Interviewer: The target is the NAD(P)-dependent iron-only hydrogenase iron-sulfur protein from Halobacteroidaceae: MKSLKELNKIKEEVKEKQEKIKENDIKITIAMGTCGIAAGAREVSEAILDELETRDLDNVTVAYTGCIGLCHHEPLVKVAAPDQPVVLYGNLNPEAGRKIIAQHIVNNRIVDKLAINKE

The starting minibinder is: SREYLEKVLEKIFSKLFVRLLEVLKGKSKKLIMERYVDLLLEIEKYEMEVMKDPEIRDEAMRRIRNFADTIREIVQLKMN

A model of the two together, with the target as the first chain:
């Protein structure tokens, strides 16, 4: 399969140019499965990226994943920061995404009302 | 047949590869993400198409999802 060979070549080229994942970065994972997209995950992702750029935050790694089996709670965003429990936020809209950046990422305070993994 | 499956997949993957190149040309993380989500929707379209063909659908879906997983890895590396 020529396309698969070319795809893997691109992966290696991007990997070669890329810094290693920084161990101390805060990792934000956005569920971008079909159910999530239908529930508004694209708009949540756009708001998060915009907030990160506007605030000039460079200690955050953004990752995307497929469906994680919690379609009733999409859009979903997971935040993993060093020395903190992993928090899964659900039922998000773009404004909630921005709040997660402002409150959790910048001010190190979990947004309790949006968290779904505390029960 | 095996030949039919490979012909279908090569057509799909060639189109997805071209779209991935356009995603990677994005000048900002926002543009890259916008193009990536459009690519995800196109992948779903092809998944729906192959699901209509019971001869190939199980293997075609597996191969498309593996290709899509590699695309996701590439985009994640580019975004960070």
């Amino acid at each position: 399969m020529k396309s698969l060979k070319e795809l893997n070549k691109i992966k290696e080229e991007v990997k070669e140019k890329q810094e290693k994942i920084k161990e101390n970065d805060i990792k934000i994972t956005i569920a971008m499965g079909t159910c999530g997209i239908a529930a508004g995950a694209r708009e949540v992702s756009e708001a998060i990226l915009d907030e990160l750029e506007t605030r000039d935050l460079d200690n955050v790694t953004v990752a995307y994943t497929g469906c994680i089996g919690l379609c009733h709670h999409e859009p979903l965003v997971k935040v993993a920061a060093p020395d903190q429990p992993v928090v899964l936020y659900g039922n998000l809209n773009p404004e909630a995404g921005r709040k997660i950046i402002a409150q959790h990422i910048v001010n190190n305070r979990i947004v309790d009302k949006l968290a779904i993994n505390k029960e | 047949s095996r030949e039919y499956l490979e012909k279908v997949l090569e057509k799909i993957f060639s189109k997805l590869f071209v779209r991935l190149l356009e995603v990677l040309k994005g000048k900002s993380k926002k543009l890259i993400m916008e193009r990536y989500v459009d690519l995800l929707l196109e992948i779903e379209k092809y998944e729906m198409e192959v699901m209509k063909d019971p001869e190939i659908r199980d293997e075609a879906m597996r191969r498309i999802r593996n290709f899509a997983d590699t695309i996701r890895e590439i985009v994640q590396l580019k975004m960070n």

Designer: All structures and effects of sequence changes here are computed predictions, not measurements.

Interviewer: Would swapping the binder's arginine 72 to threonine be a gain or a loss for binding?

Designer: Neither one, by prediction, so the starting design stays. Arg72, on helix 3, only grazes target Tyr64, Thr65 and Gly66. Threonine rests against Tyr64, but binder Ser14 and Gln76 each lose a hydrogen bond, which may offset that contact.

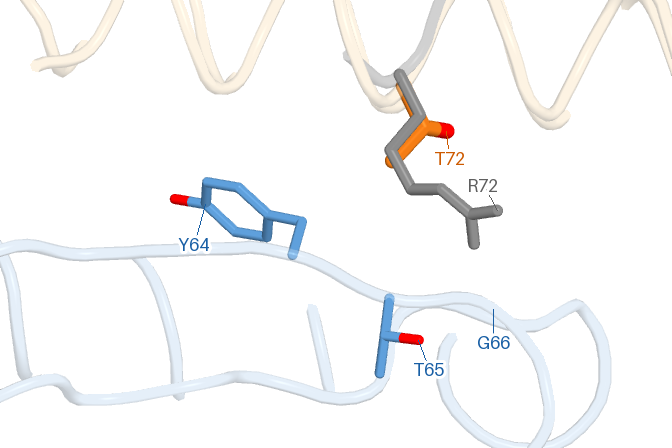
Arginine 72 to threonine, with the old side chain gray, the new one orange, and target Tyr64, Thr65 and Gly66 blue. Throughout, dashed lines are the polar contacts of just the one model drawn; the text follows the consensus of the predictions, so the two can differ.

Interviewer: How does glutamine 76 to asparagine alter the way the binder recognises the target?

Designer: Predicted recognition improves greatly, making this the best design so far. At this helix 3 position, both residues lie against target Ala63 and Tyr64 and hydrogen-bond to the Tyr64 backbone, while binder Phe67 loses touch with target Ser3. Those contacts don't explain the gain, though the shorter amide may fit the target's strand with less strain.

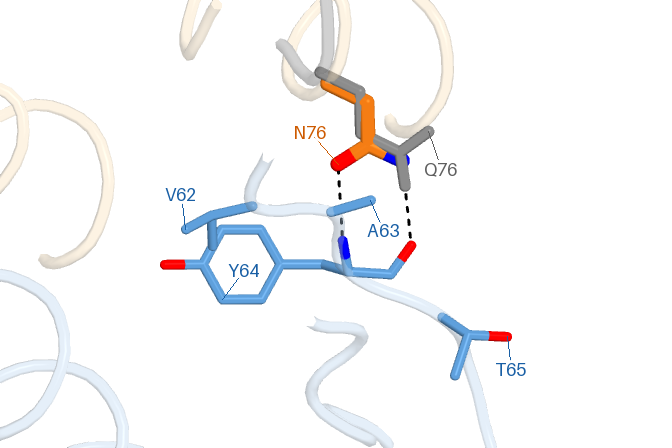
Glutamine 76 to asparagine, beside target Val62, Ala63, Tyr64 and Thr65.

Interviewer: Is the leucine 40 to lysine variant worse at binding than the best design so far?

Designer: Yes, it is predicted to be far worse. Leu40, on binder helix 2, nestles against target Met32 and Ile37, whereas lysine keeps only Met32. Placing a charge on this hydrophobic patch is probably costly too.

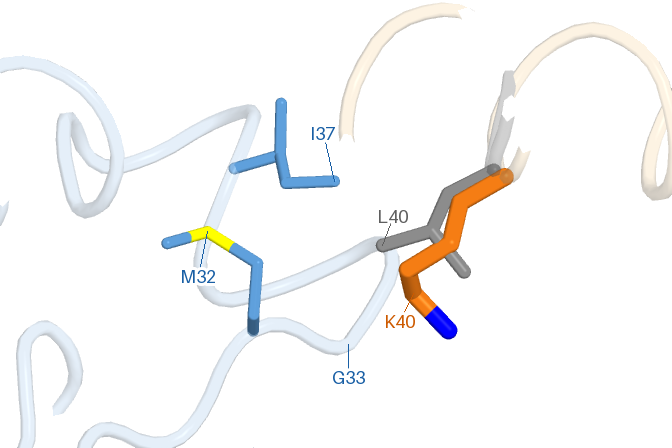
Leucine 40 to lysine, with target Met32, Gly33 and Ile37.

Interviewer: Rate leucine 40 to tyrosine: helps, hurts, or neutral?

Designer: It hurts predicted binding, so leucine stays. Tyrosine meets target Gly33 and Ile37 but leaves Met32, which binder Met33 now touches. Binder Tyr36 also loses target Tyr64. The larger ring seems to unsettle the surrounding fit.

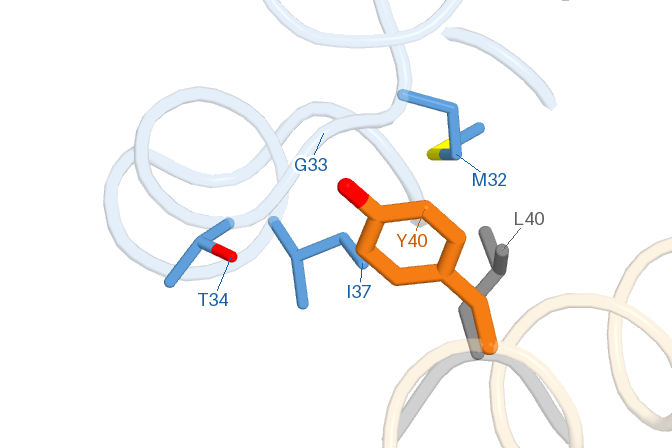
Leucine 40 to tyrosine, with target Met32, Gly33, Thr34 and Ile37.

Interviewer: Lysine 30 to glutamate would impair recognition of the target. True?

Designer: True, predicted recognition is severely impaired, and lysine is kept. Lys30, on binder helix 2, forms a salt bridge with target Glu46. Glutamate would presumably be repelled there, but the variant has no reliably modelled placement on the target, so its contacts are unknown.

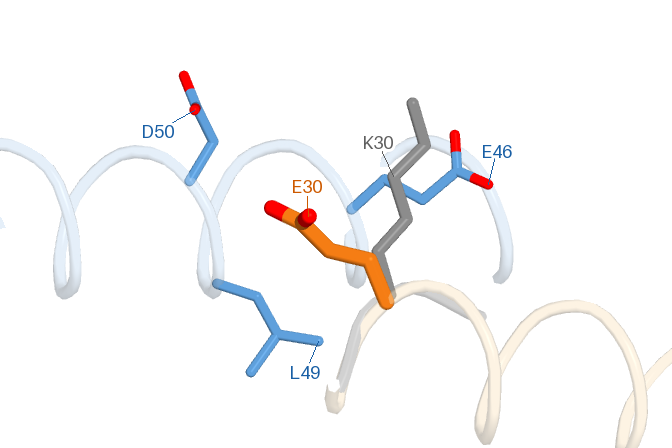
Lysine 30 to glutamate, with target Glu46, Leu49 and Asp50.

Interviewer: Would serine 14 to glutamate be a gain or a loss for binding?

Designer: Neither is predicted, so serine remains. On binder helix 1, Ser14 hydrogen-bonds to target Ser3, which glutamate hardly reaches. Binder Phe67 regains contact with Ser3. The hydrogen bond appears dispensable.

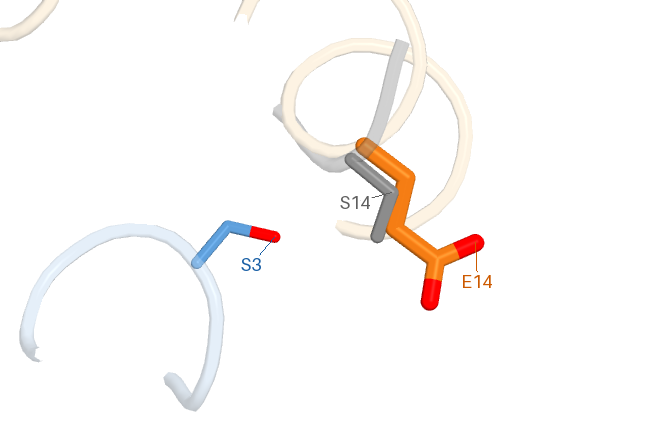
Serine 14 to glutamate, near target Ser3.

Interviewer: What does glutamate 34 to asparagine do to recognition?

Designer: Recognition is predicted to improve, and this becomes the best design so far. Glu34, on binder helix 2, forms a salt bridge with target Arg42 but sits close to the target's negative Glu46. Neutral asparagine hydrogen-bonds to both. Relief from repulsion plausibly outweighs losing the bridge, along with the contacts of binder Phe13 and Ser14 with target Met1 and Ser3.

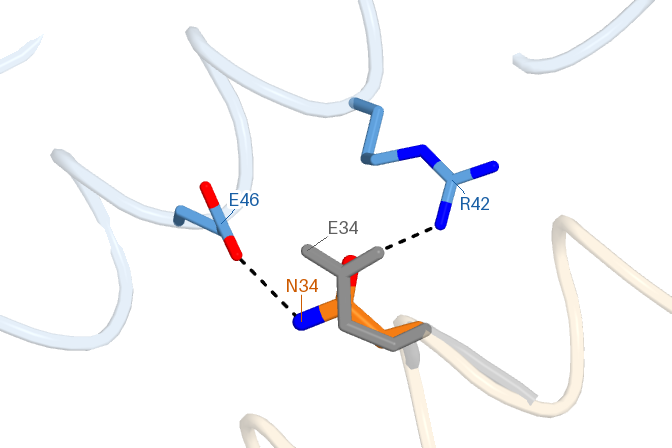
Glutamate 34 to asparagine, beside target Arg42 and Glu46.

Interviewer: Does the leucine 21 to arginine variant bind worse than that design?

Designer: No, they're comparable in the predictions, and leucine stays. Arginine, on binder helix 1, leans on target Ile10, which leucine only brushes, while binder Asn34 packs less closely with target Arg42. The added contact brings no evident net benefit.

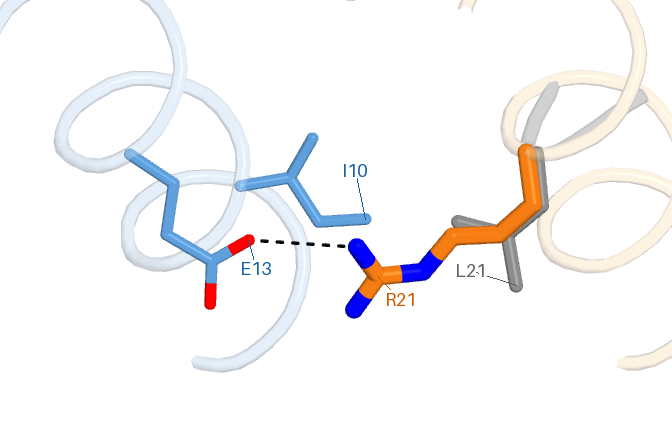
Leucine 21 to arginine, with target Ile10 and Glu13.

Interviewer: Does leucine 77 to isoleucine help or hurt, or is it neutral?

Designer: It is computed to be neutral and isn't kept. Leu77, on binder helix 3, touches target Lys15. Isoleucine also reaches target Val14 and Gln18, and its backbone hydrogen-bonds to Gln18. More contacts need not mean better predicted binding.

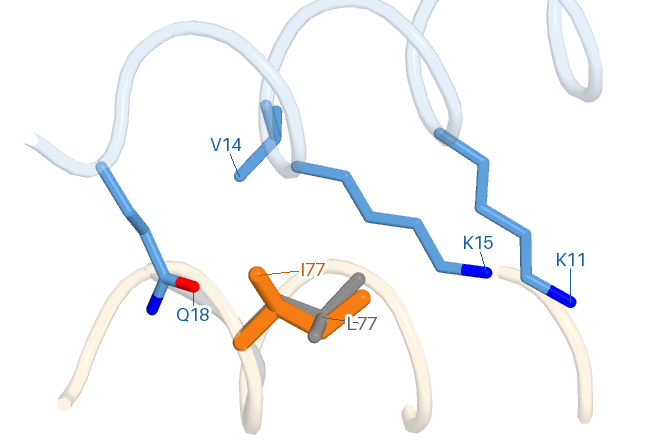
Leucine 77 to isoleucine, with target Lys11, Val14, Lys15 and Gln18.

Interviewer: Lysine 78 to leucine would impair recognition. Is that true?

Designer: Not true; modelled recognition stays steady, and lysine remains. Lys78, on binder helix 3, skims target Val14 and Gln18. Leucine settles against Val14, as does binder Leu77, but this extra hydrophobic contact seems to count for little.

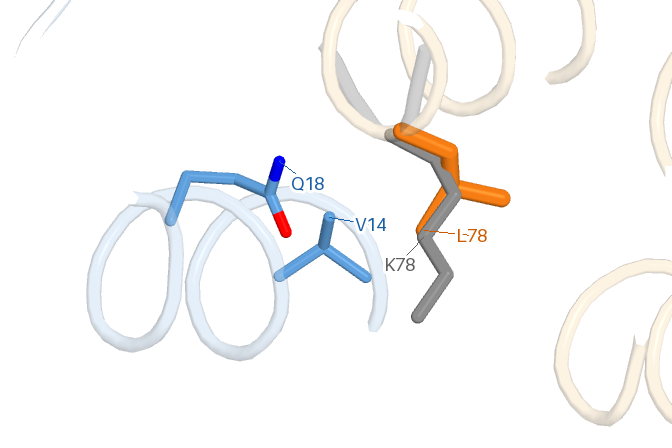
Lysine 78 to leucine, near target Val14 and Gln18.

Interviewer: Is valine 37 to glutamate a gain or a loss for binding?

Designer: A large predicted loss, so valine stays. Val37, on binder helix 2, fits among target Met32, Ile37 and Arg42. Glutamate gains a salt bridge to Arg42 and a hydrogen bond to target Tyr64, but loses Ile37. Binder Met33 also comes away from target Arg42, Ser45 and Glu46. The new polar bonds probably cannot repay the disrupted packing and the cost of taking a charge out of water.

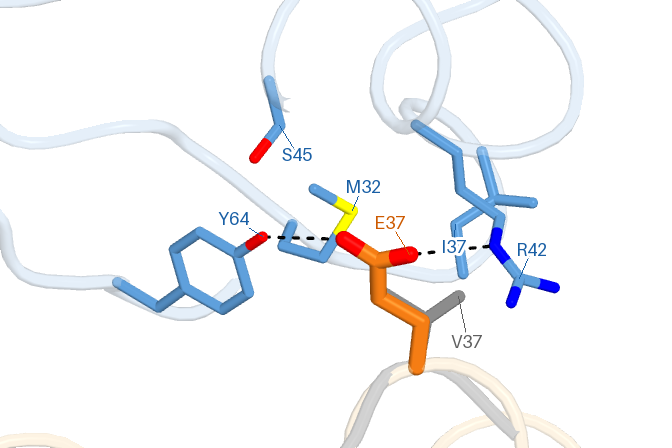
Valine 37 to glutamate, among target Met32, Ile37, Arg42, Ser45 and Tyr64.

Interviewer: How does leucine 41 to glutamate alter recognition?

Designer: Predicted recognition is unchanged, and the swap is set aside. One turn further along binder helix 2, glutamate keeps leucine's contact with target Ile37 and adds a salt bridge to target Arg42. This position may be more exposed to water than position 37, letting it tolerate a charge.

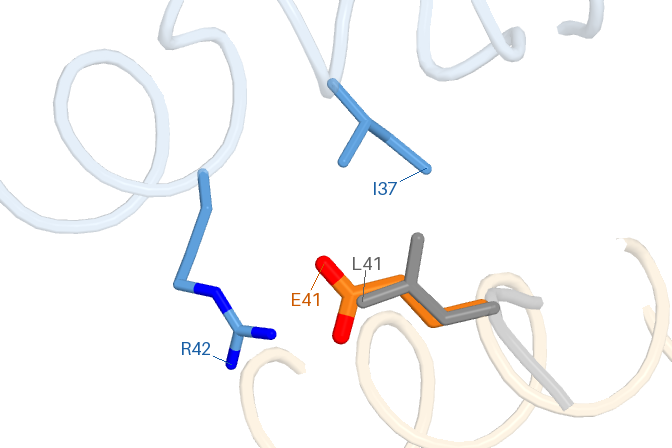
Leucine 41 to glutamate, beside target Ile37 and Arg42.

Interviewer: Is the leucine 41 to valine variant worse at binding than the best design so far?

Designer: No, they're expected to be comparable, so leucine remains. The shorter valine scarcely reaches target Ile37, while binder Phe13 regains target Met1. Both swaps at position 41 suggest a forgiving spot on the rim of the hydrophobic patch.

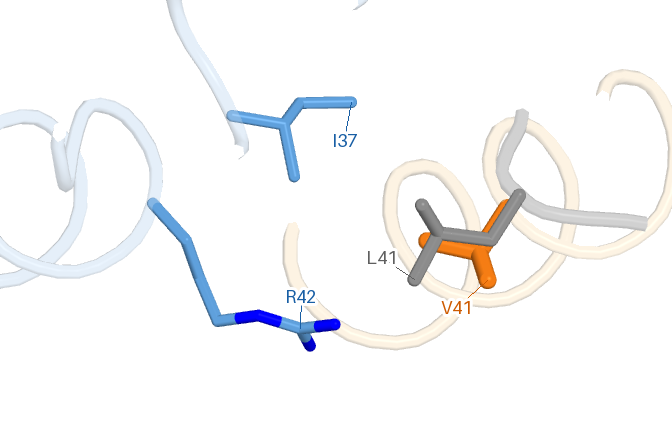
Leucine 41 to valine, beside target Ile37 and Arg42.

Interviewer: Rate phenylalanine 13 to methionine: helps, hurts, or neutral?

Designer: Neutral by prediction, so it isn't carried forward. In the best design so far, Phe13 on helix 1 has no consistent target contact. Methionine and binder Leu9 both meet target Met1, and binder Ser14 recovers its hydrogen bond to target Ser3. Holding this tip of the target apparently adds little.

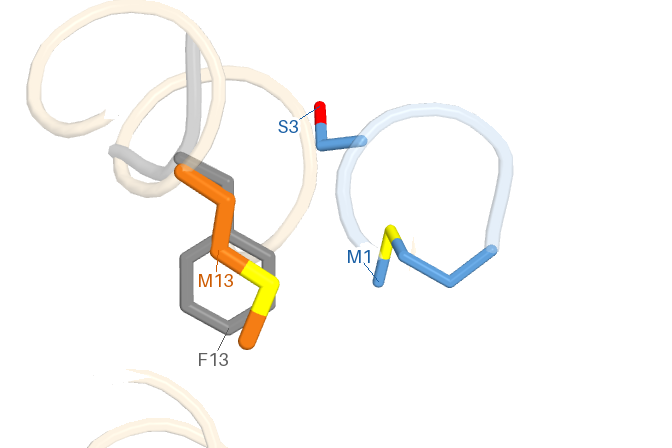
Phenylalanine 13 to methionine, near target Met1 and Ser3.

Interviewer: Methionine 79 to tryptophan would impair recognition. True?

Designer: True, recognition is predicted to suffer, so methionine stays. Met79, on binder helix 3, lies against target Leu49 and Tyr64. Tryptophan keeps both, adds target Val62 and hydrogen-bonds to its backbone. The contacts don't account for the loss; perhaps the rigid ring is harder to accommodate than flexible methionine.

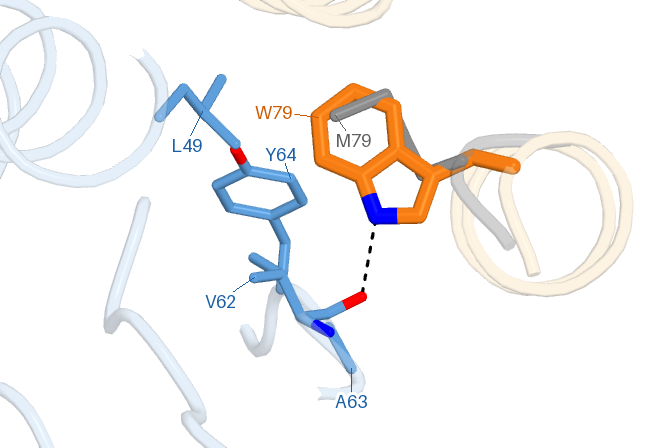
Methionine 79 to tryptophan, with target Leu49, Val62, Ala63 and Tyr64.

Interviewer: Would glutamate 44 to arginine be a gain or a loss for binding?

Designer: Neither one, as modelled, and glutamate is retained. Glu44, on binder helix 2, rests against target Thr34, which arginine only grazes, while small contacts return elsewhere. Tolerance of the reversal suggests that charge matters little here.

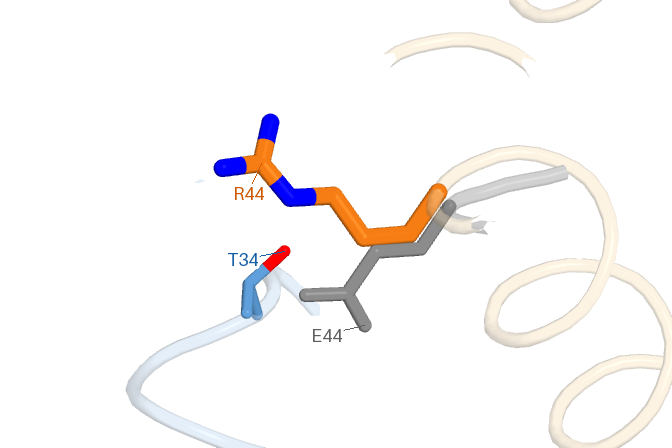
Glutamate 44 to arginine, near target Thr34.

Interviewer: Which design is best overall?

Designer: The one combining glutamine 76 to asparagine with glutamate 34 to asparagine. It has a confidently modelled interface and is predicted to bind far better than the start: SREYLEKVLEKIFSKLFVRLLEVLKGKSKKLIMNRYVDLLLEIEKYEMEVMKDPEIRDEAMRRIRNFADTIREIVNLKMN

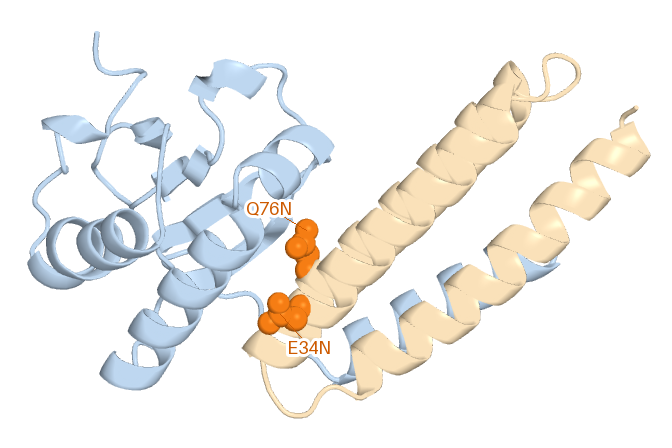
The final complex, with the target pale blue, the binder pale orange, and the changed side chains, Asn34 and Asn76, as orange spheres.

Interviewer: What does this target want from a binder?

Designer: The predictions favor modestly sized hydrophobic side chains at binder positions 37 and 40, valine and leucine, against target Met32 and Ile37. Nearby, they favor a positive Lys30, which pairs with target Asp50 in the final design, and a neutral Asn34 that hydrogen-bonds to target Arg42 and Glu46. On helix 3, they prefer the short amide of Asn76 at the backbone of target Tyr64, and flexible Met79 against target Leu49 and Tyr64.

Binder Phe17, Phe67, Ile71 and Ile74 cover the target helix around Leu7, and binder Met33 and Tyr36 meet target Tyr64, although no variant tests these positions. Binder positions 13, 14, 21, 41, 44, 72, 77 and 78 tolerate their swaps without benefit. The predictions argue against glutamate at 30 or 34 near the target's acidic residues, charges in the hydrophobic patch at 37 or 40, and bulky rings at 40 or 79.